# Antibody Fv design against RlpA

The target is the bacterial endolytic peptidoglycan transglycosylase RlpA: MTFPLRWLWWLPVVLLVQSCSSDPVPPVAPAAPNVTVQGMASYYGARHHGRKTASGERFNKDALTAAHRTLPFGTRVRVTNLNNRKSVIVRINDRGPYARGRIIDLSEQAARELNMIRQGVARVELERLE

Starting Fv, numbered sequentially along each chain: VH: EVQLQESGPSLVKPSQTLSLTCSVTGDSISSYLWSWIRKFPGNKLEYMGYINQFGDTYYHPSLKSRISITRDTSKNQYYLQLNSVTTEDTATYYCASGLEDVWGAGTTVTVSS VL: DIVLTQSPATLSVTPGDSVSLSCRASQSVGGDLHWYQQKSHESPRLLIKYASTLNSGIPSRFSGSGSGTDFTLSINSVETEDFGMYFCQQDDDDHVTFGGGTKLEIK

In silico complex, binder last:
């Protein structure tokens, strides 16, 4: 959502949701250490620069960020390119990709640090960090 | 199976524009990155540049002022245009898939008056 | 530019010999070093990717090793079809470069 949240108007009513229900949202348990997932990574095209992501943050092709289907926004993930063993740490700020076998879409800078720009798509291992 | 085939003139005069076509079969050019490489007399290879799956380009710095790589996804073709050629541009020109694991047969272009 | 220096420039051998070809990078390329073969009147063929991974369809007599700046292509028991040019390529950054090549020729 790209719209500003005017939460002060809604304190007794909204969160609502989101929603300000009176029940606290249960804390998300930390992921088990050393959990890794393998799959295919791709990266955003440069024309996406400046467009809003699902977190509401604008995509910055030069920042170390990524899209993931389900990880909470702000999660830090180590991504390792399994062809050359290069790795980079990214922060999740967007949703997707939804193509079968594709598990993460990287910013251009993250893909560059993995040296996968010319590959376009690379097999990677993801490790969720604290 | 991906296959690539270069086409274009075999002779170009100095100061003219060299225009080459790479026809791709077996995959969509929108799926991956595609490159142009040339081999000079004397067996020196030069990476010229690429066009990626998004249509973004990279060019070798020495060529940046006179090279253009474009594509037509409806024809499954991508193109090399090299302006203001000299005899130093005489080479065999190859198109290749990303990571250069599939190459075209190559086309020899001579630049002479 | 990352300069790749291949040695020797020419290697003359008899079929059945085992050989090693060298590629040295002017700065570290990590594991982003690839090897190509080019025979007369043919396009280049990818042999080894990422320093040591044998490409699909390439005979097992070919192997690669090294990391960083020093890389080796080895051919165990050279066959007559192996004669030709061998190039290393680095793609550690946007500016892809090739070595000057090693000519493998019959003695």
């Amino acid at each position: 959502m790209t719209f500003p949240l005017r939460w002060l108007w809604w304190l007794p009513v909204v969160l609502l949701v989101q929603s300000c229900s009176s029940d606290p949202v249960p804390p998300v348990a930390p992921a088990a250490p050393n959990v890794t997932v393998q799959g295919m990574a791709s990266y955003y095209g440069a024309r996406h620069h400046g467009r809003k992501t699902a977190s509401g943050e604008r995509f910055n092709k030069d920042a170390l960020t990524a899209a993931h289907r389900t990880l909470p926004f702000g999660t830090r993930v180590r991504v390792t390119n399994l062809n050359n063993r290069k790795s980079v740490i990214v922060r999740i700020n967007d949703r997707g990709p939804y193509a079968r076998g594709r598990i993460i879409d990287l910013s251009e800078q993250a893909a560059r640090e993995l040296n996968m720009i010319r590959q376009g798509v690379a097999r990677v291992e993801l490790e969720r960090l604290e | 199976e991906v296959q690539l085939q270069e086409s274009g003139p075999s002779l170009v005069k100095p100061s003219q524009t060299l225009s080459l076509t790479c026809s791709v079969t077996g995959d969509s050019i929108s799926s991956y990155l595609w490159s142009w490489i040339r081999k000079f007399p004397g067996n020196k290879l030069e990476y010229m540049g690429y066009i990626n799956q998004f249509g973004d380009t990279y060019y070798h710095p020495s060529l940046k002022s006179r090279i253009s790589i474009t594509r037509d996804t409806s024809k499954n073709q991508y193109y090399l245009q090299l302006n203001s050629v000299t005899t130093e541009d005489t080479a065999t020109y190859y198109c290749a898939s990303g990571l250069e694991d599939v190459w075209g047969a190559g086309t020899t272009v001579t630049v002479s008056s | 530019d990352i300069v790749l220096t291949q040695s020797p420039a020419t290697l003359s051998v008899t079929p059945g010999d085992s050989v090693s070809l060298s590629c040295r990078a002017s700065q570290s390329v990590g594991g982003d070093l690839h090897w190509y073969q080019q025979k007369s009147h043919e396009s280049p063929r990818l042999l080894i990717k990422y320093a040591s991974t044998l490409n699909s369809g390439i005979p097992s007599r070919f192997s690669g090793s090294g990391s960083g700046t020093d890389f080796t292509l080895s051919i165990n028991s050279v066959e007559t079809e192996d004669f030709g040019m061998y190039f290393c390529q680095q793609d550690d950054d946007d500016h892809v470069t090739f070595g000057g090549g090693t000519k493998l020729e019959i003695k």

All structures and binding effects here are computed, not measured.

## Round 1: heavy-chain 33, light-chain 32

Predicted binding is weaker after heavy-chain L to Q at position 33 and light-chain D to T at position 32. In the parent, the starting Fv, L33 packs against target R118, while D32 hydrogen-bonds to target N84 and N115 and salt-bridges target K86. The variant has no reliable pose, and either substitution could be responsible.

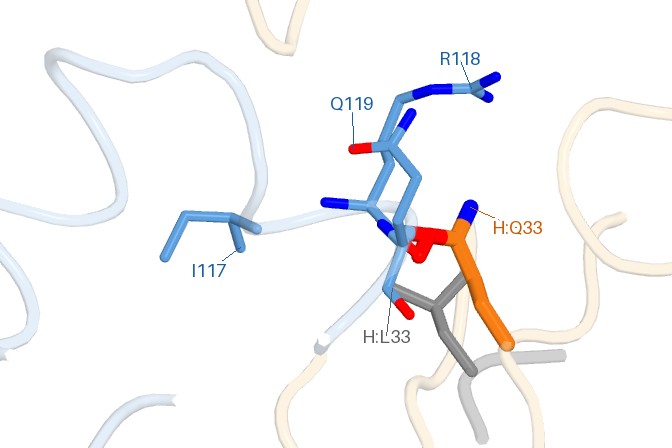
Heavy-chain L to Q at position 33 beside target I117, R118 and Q119, with the old side chain gray, the new orange and target residues blue. Each close-up shows one of several predicted models, with close polar atoms joined by dashes; the text follows the consensus of the predictions, so the two can differ.

## Round 2: light-chain 32 and 92

Bearing light-chain D to N at positions 32 and 92, the binder is predicted to bind less strongly. Both aspartates pair with target K86. Asparagine keeps their shape without their charge, which may explain the loss, though the variant's placement is uncertain.

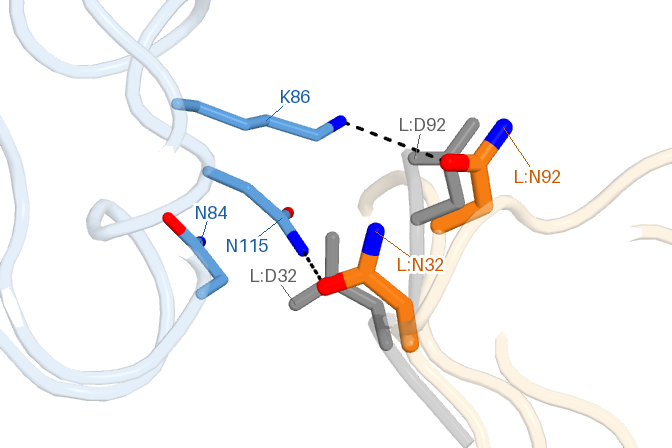
Light-chain D to N at positions 32 and 92, with target N84, K86 and N115.

## Round 3: heavy-chain 56, light-chain 91

With heavy-chain D to W at position 56 and light-chain D to L at position 91, the modelled hold is looser. D56 hydrogen-bonds to the backbone of target A46, and D91 salt-bridges target R118. Both acids give way to hydrophobic side chains, and no dependable pose emerges.

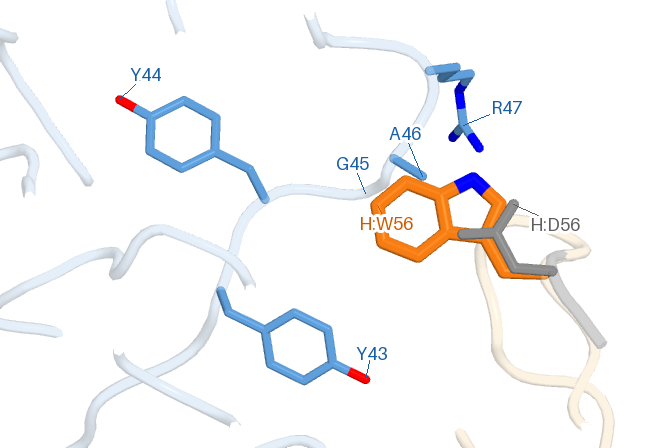
Heavy-chain D to W at position 56, overlaid on the parent's pose, with target Y43 through R47.

## Round 4: heavy-chain 53

The variant with heavy-chain Q to R at position 53 is predicted to bind tighter and becomes the parent. In CDR-H2, glutamine only grazes target Y43 and G120. Arginine hydrogen-bonds to target S42 and the G120 backbone. Its reach and extra donors apparently outweigh the like charge of nearby target R102.

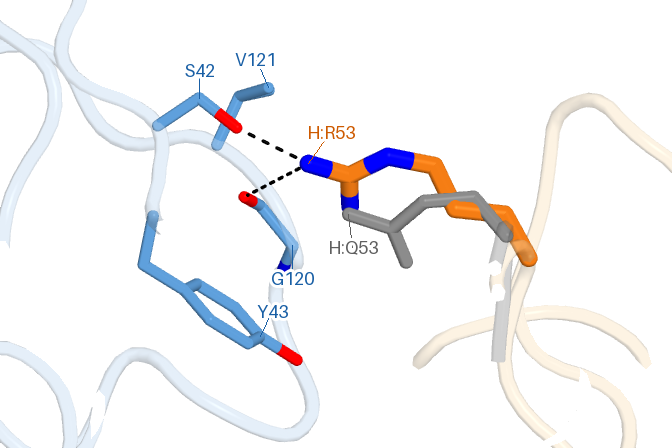
Heavy-chain Q to R at position 53, with target S42, Y43, G120 and V121.

## Round 5: light-chain 92 and 96

The mutant with light-chain D to A at position 92 and V to E at position 96 is expected to bind far less avidly than the parent. Alanine cannot keep the salt bridge to target K86, and glutamate puts a charge where valine packs against target R118. Without a trustworthy pose, neither explanation is confirmed.

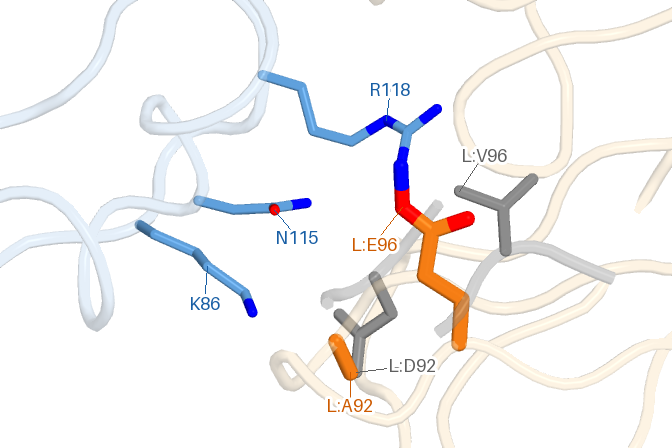
Light-chain D to A at position 92 and V to E at position 96, with target K86, N115 and R118.

## Round 6: heavy-chain 31, light-chain 32

Computed binding after heavy-chain S to I at position 31 and light-chain D to N at position 32 is much weaker, with no settled pose. S31 has no stable target contact, whereas D32 engages target N84, K86 and N115. Suspicion falls on losing the aspartate, but that substitution is not isolated.

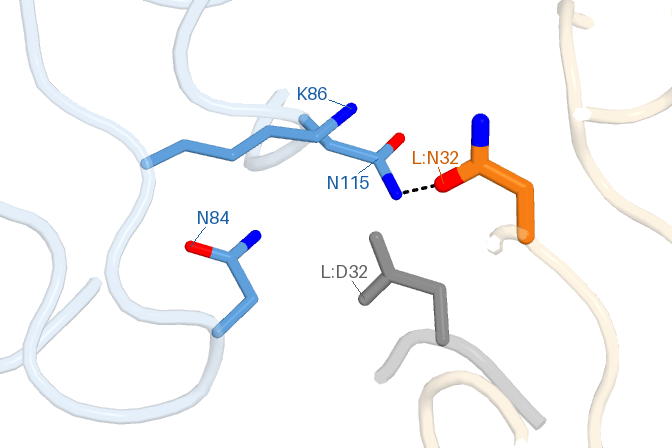
Light-chain D to N at position 32, with target N84, K86 and N115.

## Round 7: heavy-chain 32, light-chain 31

Bearing heavy-chain Y to R at position 32 and light-chain G to S at position 31, the binder is predicted to bind more strongly, and both carry forward. Neither heavy-chain residue touches the target steadily, and the new serine merely brushes target N83 and N84. Heavy-chain D56 gains packing against target A46, while heavy-chain L99 loses it against target Q119. These contacts do not explain the gain.

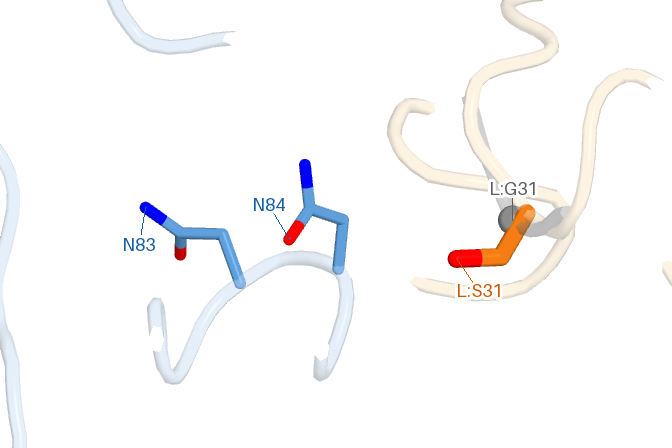
Light-chain G to S at position 31, with target N83 and N84.

## Round 8: heavy-chain 100

Heavy-chain E to K at position 100 greatly loosens the predicted hold. This CDR-H3 glutamate salt-bridges target R118. Lysine would bring a like charge to that arginine, so repulsion is plausible, although the variant cannot be placed reliably.

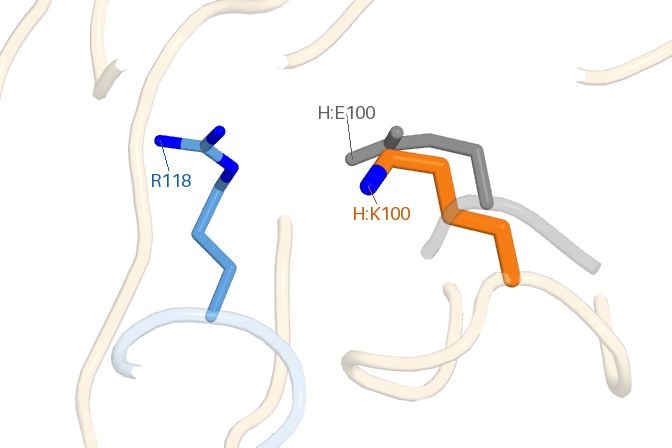
Heavy-chain E to K at position 100, with target R118.

## Round 9: heavy-chain 100, light-chain 93

The variant with heavy-chain E to P at position 100 and light-chain D to N at position 93 binds tighter in the model and becomes the parent. In CDR-L3, D93 hardly reaches target N115. N93 hydrogen-bonds to the target R112 backbone, packs against target R112, N115 and I117, and bonds through its own backbone to target N115 and R118. Unlike a carboxylate, its amide can donate hydrogen bonds.

Proline gives up the salt bridge to target R118, but neighbouring L99 gains a backbone hydrogen bond to that residue. Heavy-chain Y50 and D56 lose packing against target I117 and A46, respectively. Credit cannot be divided, but the bridge is dispensable here, suggesting that lysine's problem in round 8 is its positive charge.

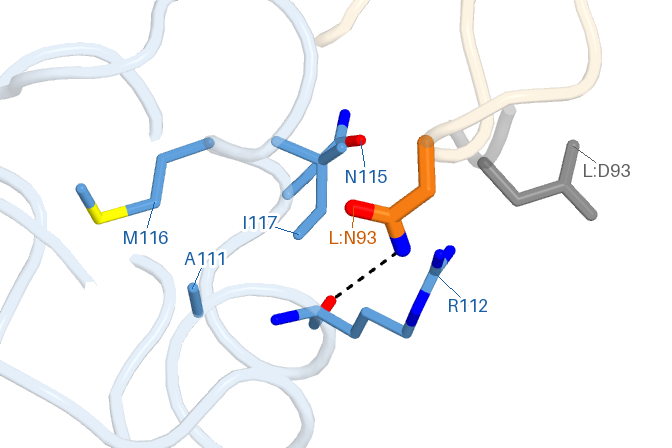
Light-chain D to N at position 93, with target A111, R112, N115, M116 and I117.

## Round 10: light-chain 94

The mutant with light-chain D to W at position 94 is expected to bind much less avidly. Tryptophan trades a salt bridge with target R112 for packing against it, and light-chain N93 loses its contacts with target R112 and I117. Gains elsewhere, including a light-chain D92 salt bridge to target K86, do not compensate. A small acid seems to suit this spot better than a bulky ring.

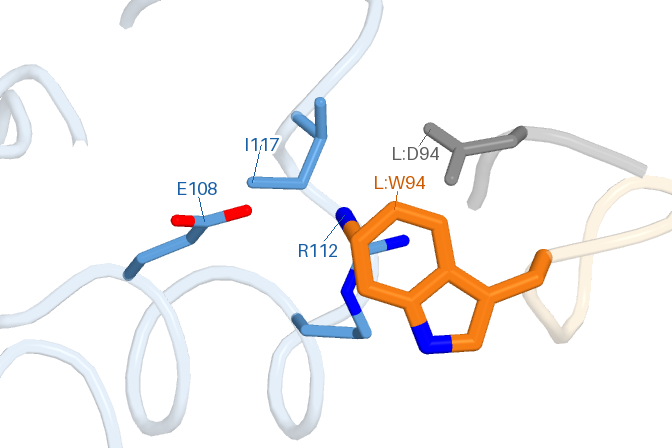
Light-chain D to W at position 94, with target E108, R112 and I117.

## Round 11: light-chain 32 and 50

Predicted binding after light-chain D to S at position 32 and Y to D at position 50 is far weaker. D32 hydrogen-bonds to target N84 and N115, while Y50 packs against target N83 and N84 and hydrogen-bonds to target Q119. The shorter replacements may not reach these partners, but the pose is unresolved.

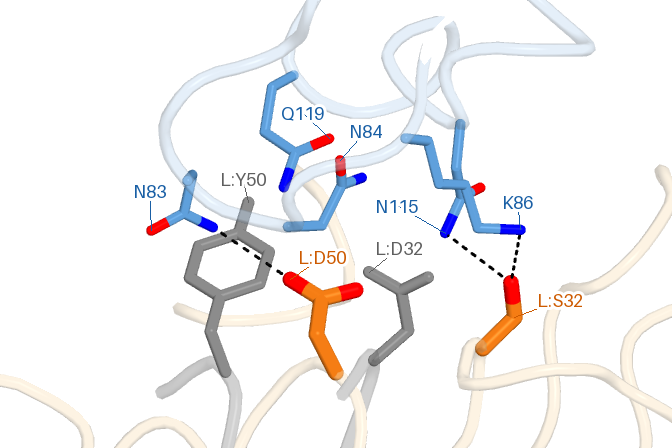
Light-chain D to S at position 32 and Y to D at position 50, with target N83, N84, K86, N115 and Q119.

## Round 12: heavy-chain 53 and 54

Bearing heavy-chain R to T at position 53 and F to H at position 54, the binder is predicted to bind far less strongly. Threonine loses arginine's bonds to target S42 and G120. Histidine keeps phenylalanine's packing against target Y43, Y44 and G45 and adds hydrogen bonds, while light-chain D32 stops packing against target N84. Together with round 4, this points to losing arginine as the likelier cause.

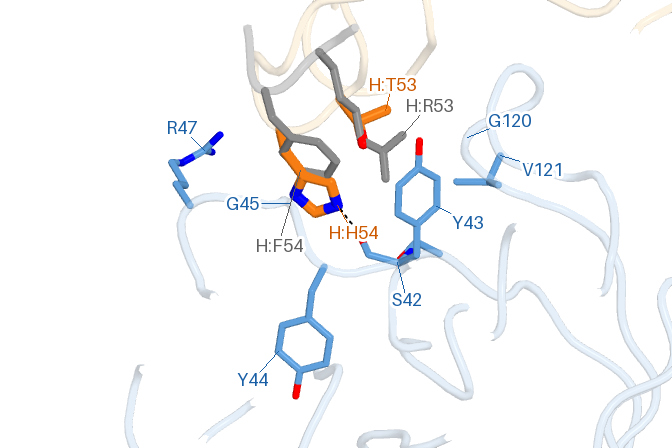
Heavy-chain R to T at position 53 and F to H at position 54, with target S42, Y43, Y44, G45, R47, G120 and V121.

## Round 13: heavy-chain 98, light-chain 50

With heavy-chain G to D at position 98 and light-chain Y to L at position 50, the computed hold is much looser and no credible pose remains. The G98 backbone hydrogen-bonds to target R118, and a side chain might crowd that contact. Leucine lacks tyrosine's ring and cannot replace its hydrogen bond to target Q119. Either could matter.

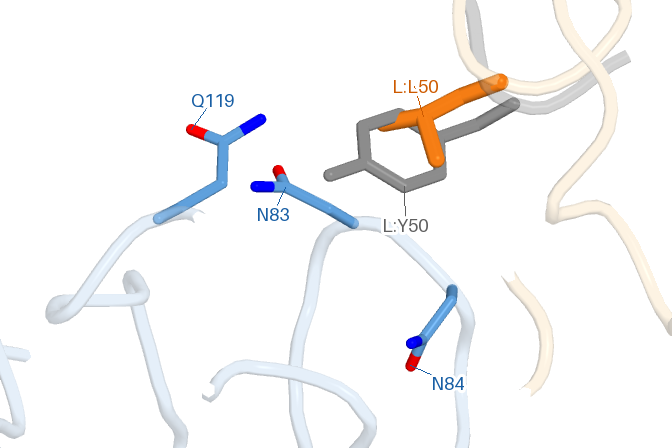
Light-chain Y to L at position 50, with target N83, N84 and Q119.

## Round 14: light-chain 32

The variant with light-chain D to M at position 32 is predicted to bind far more weakly than the parent, and its pose is uncertain. Methionine is poorly suited to replace aspartate's hydrogen bonds to target N84 and N115. This lone substitution supports a preference for the carboxylate, consistent with the paired threonine, asparagine and serine variants.

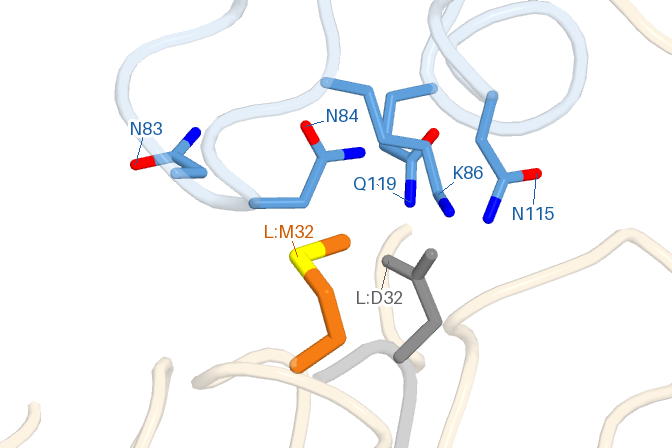
Light-chain D to M at position 32, with target N83, N84, K86, N115 and Q119.

## What the predictions favor

The best design comes from round 9, with a confidently modelled interface and far stronger predicted binding than the start. It carries heavy-chain R32, R53 and P100 and light-chain S31 and N93.

Final sequence: VH: EVQLQESGPSLVKPSQTLSLTCSVTGDSISSRLWSWIRKFPGNKLEYMGYINRFGDTYYHPSLKSRISITRDTSKNQYYLQLNSVTTEDTATYYCASGLPDVWGAGTTVTVSS VL: DIVLTQSPATLSVTPGDSVSLSCRASQSVGSDLHWYQQKSHESPRLLIKYASTLNSGIPSRFSGSGSGTDFTLSINSVETEDFGMYFCQQDDNDHVTFGGGTKLEIK

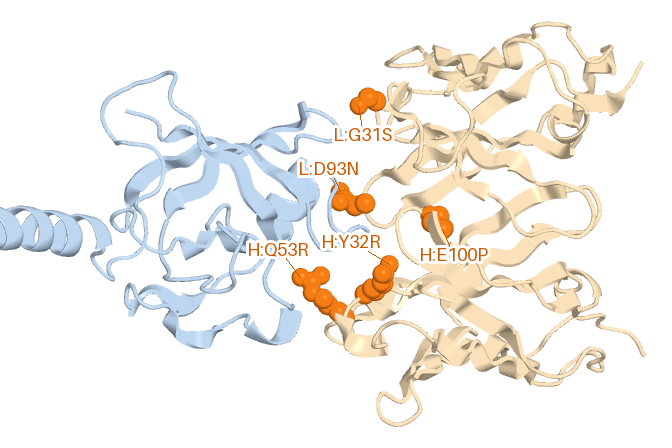
The final complex, with the target pale blue, the binder pale orange and substituted side chains as orange spheres.

The modelled interface centres on target R118. Heavy-chain L33 and Y50 and light-chain V96 pack against it, light-chain D91 supplies an opposite charge, and the backbones of heavy-chain G98 and L99 hydrogen-bond to it.

Around that centre, the predictions favor light-chain aspartates at 32, for target N84 and N115, and at 94, for target R112. They also favor heavy-chain arginine at 53, reaching target S42 and G120. Less well isolated are a light-chain amide at 93, light-chain tyrosine at 50 by target N83, N84 and Q119, and a heavy-chain ring at 54 against target Y43 through G45.

They argue against lysine at heavy-chain 100, hydrophobic replacements for light-chain D32 or D94 and, more tentatively, polar replacements for the side chains packing against target R118.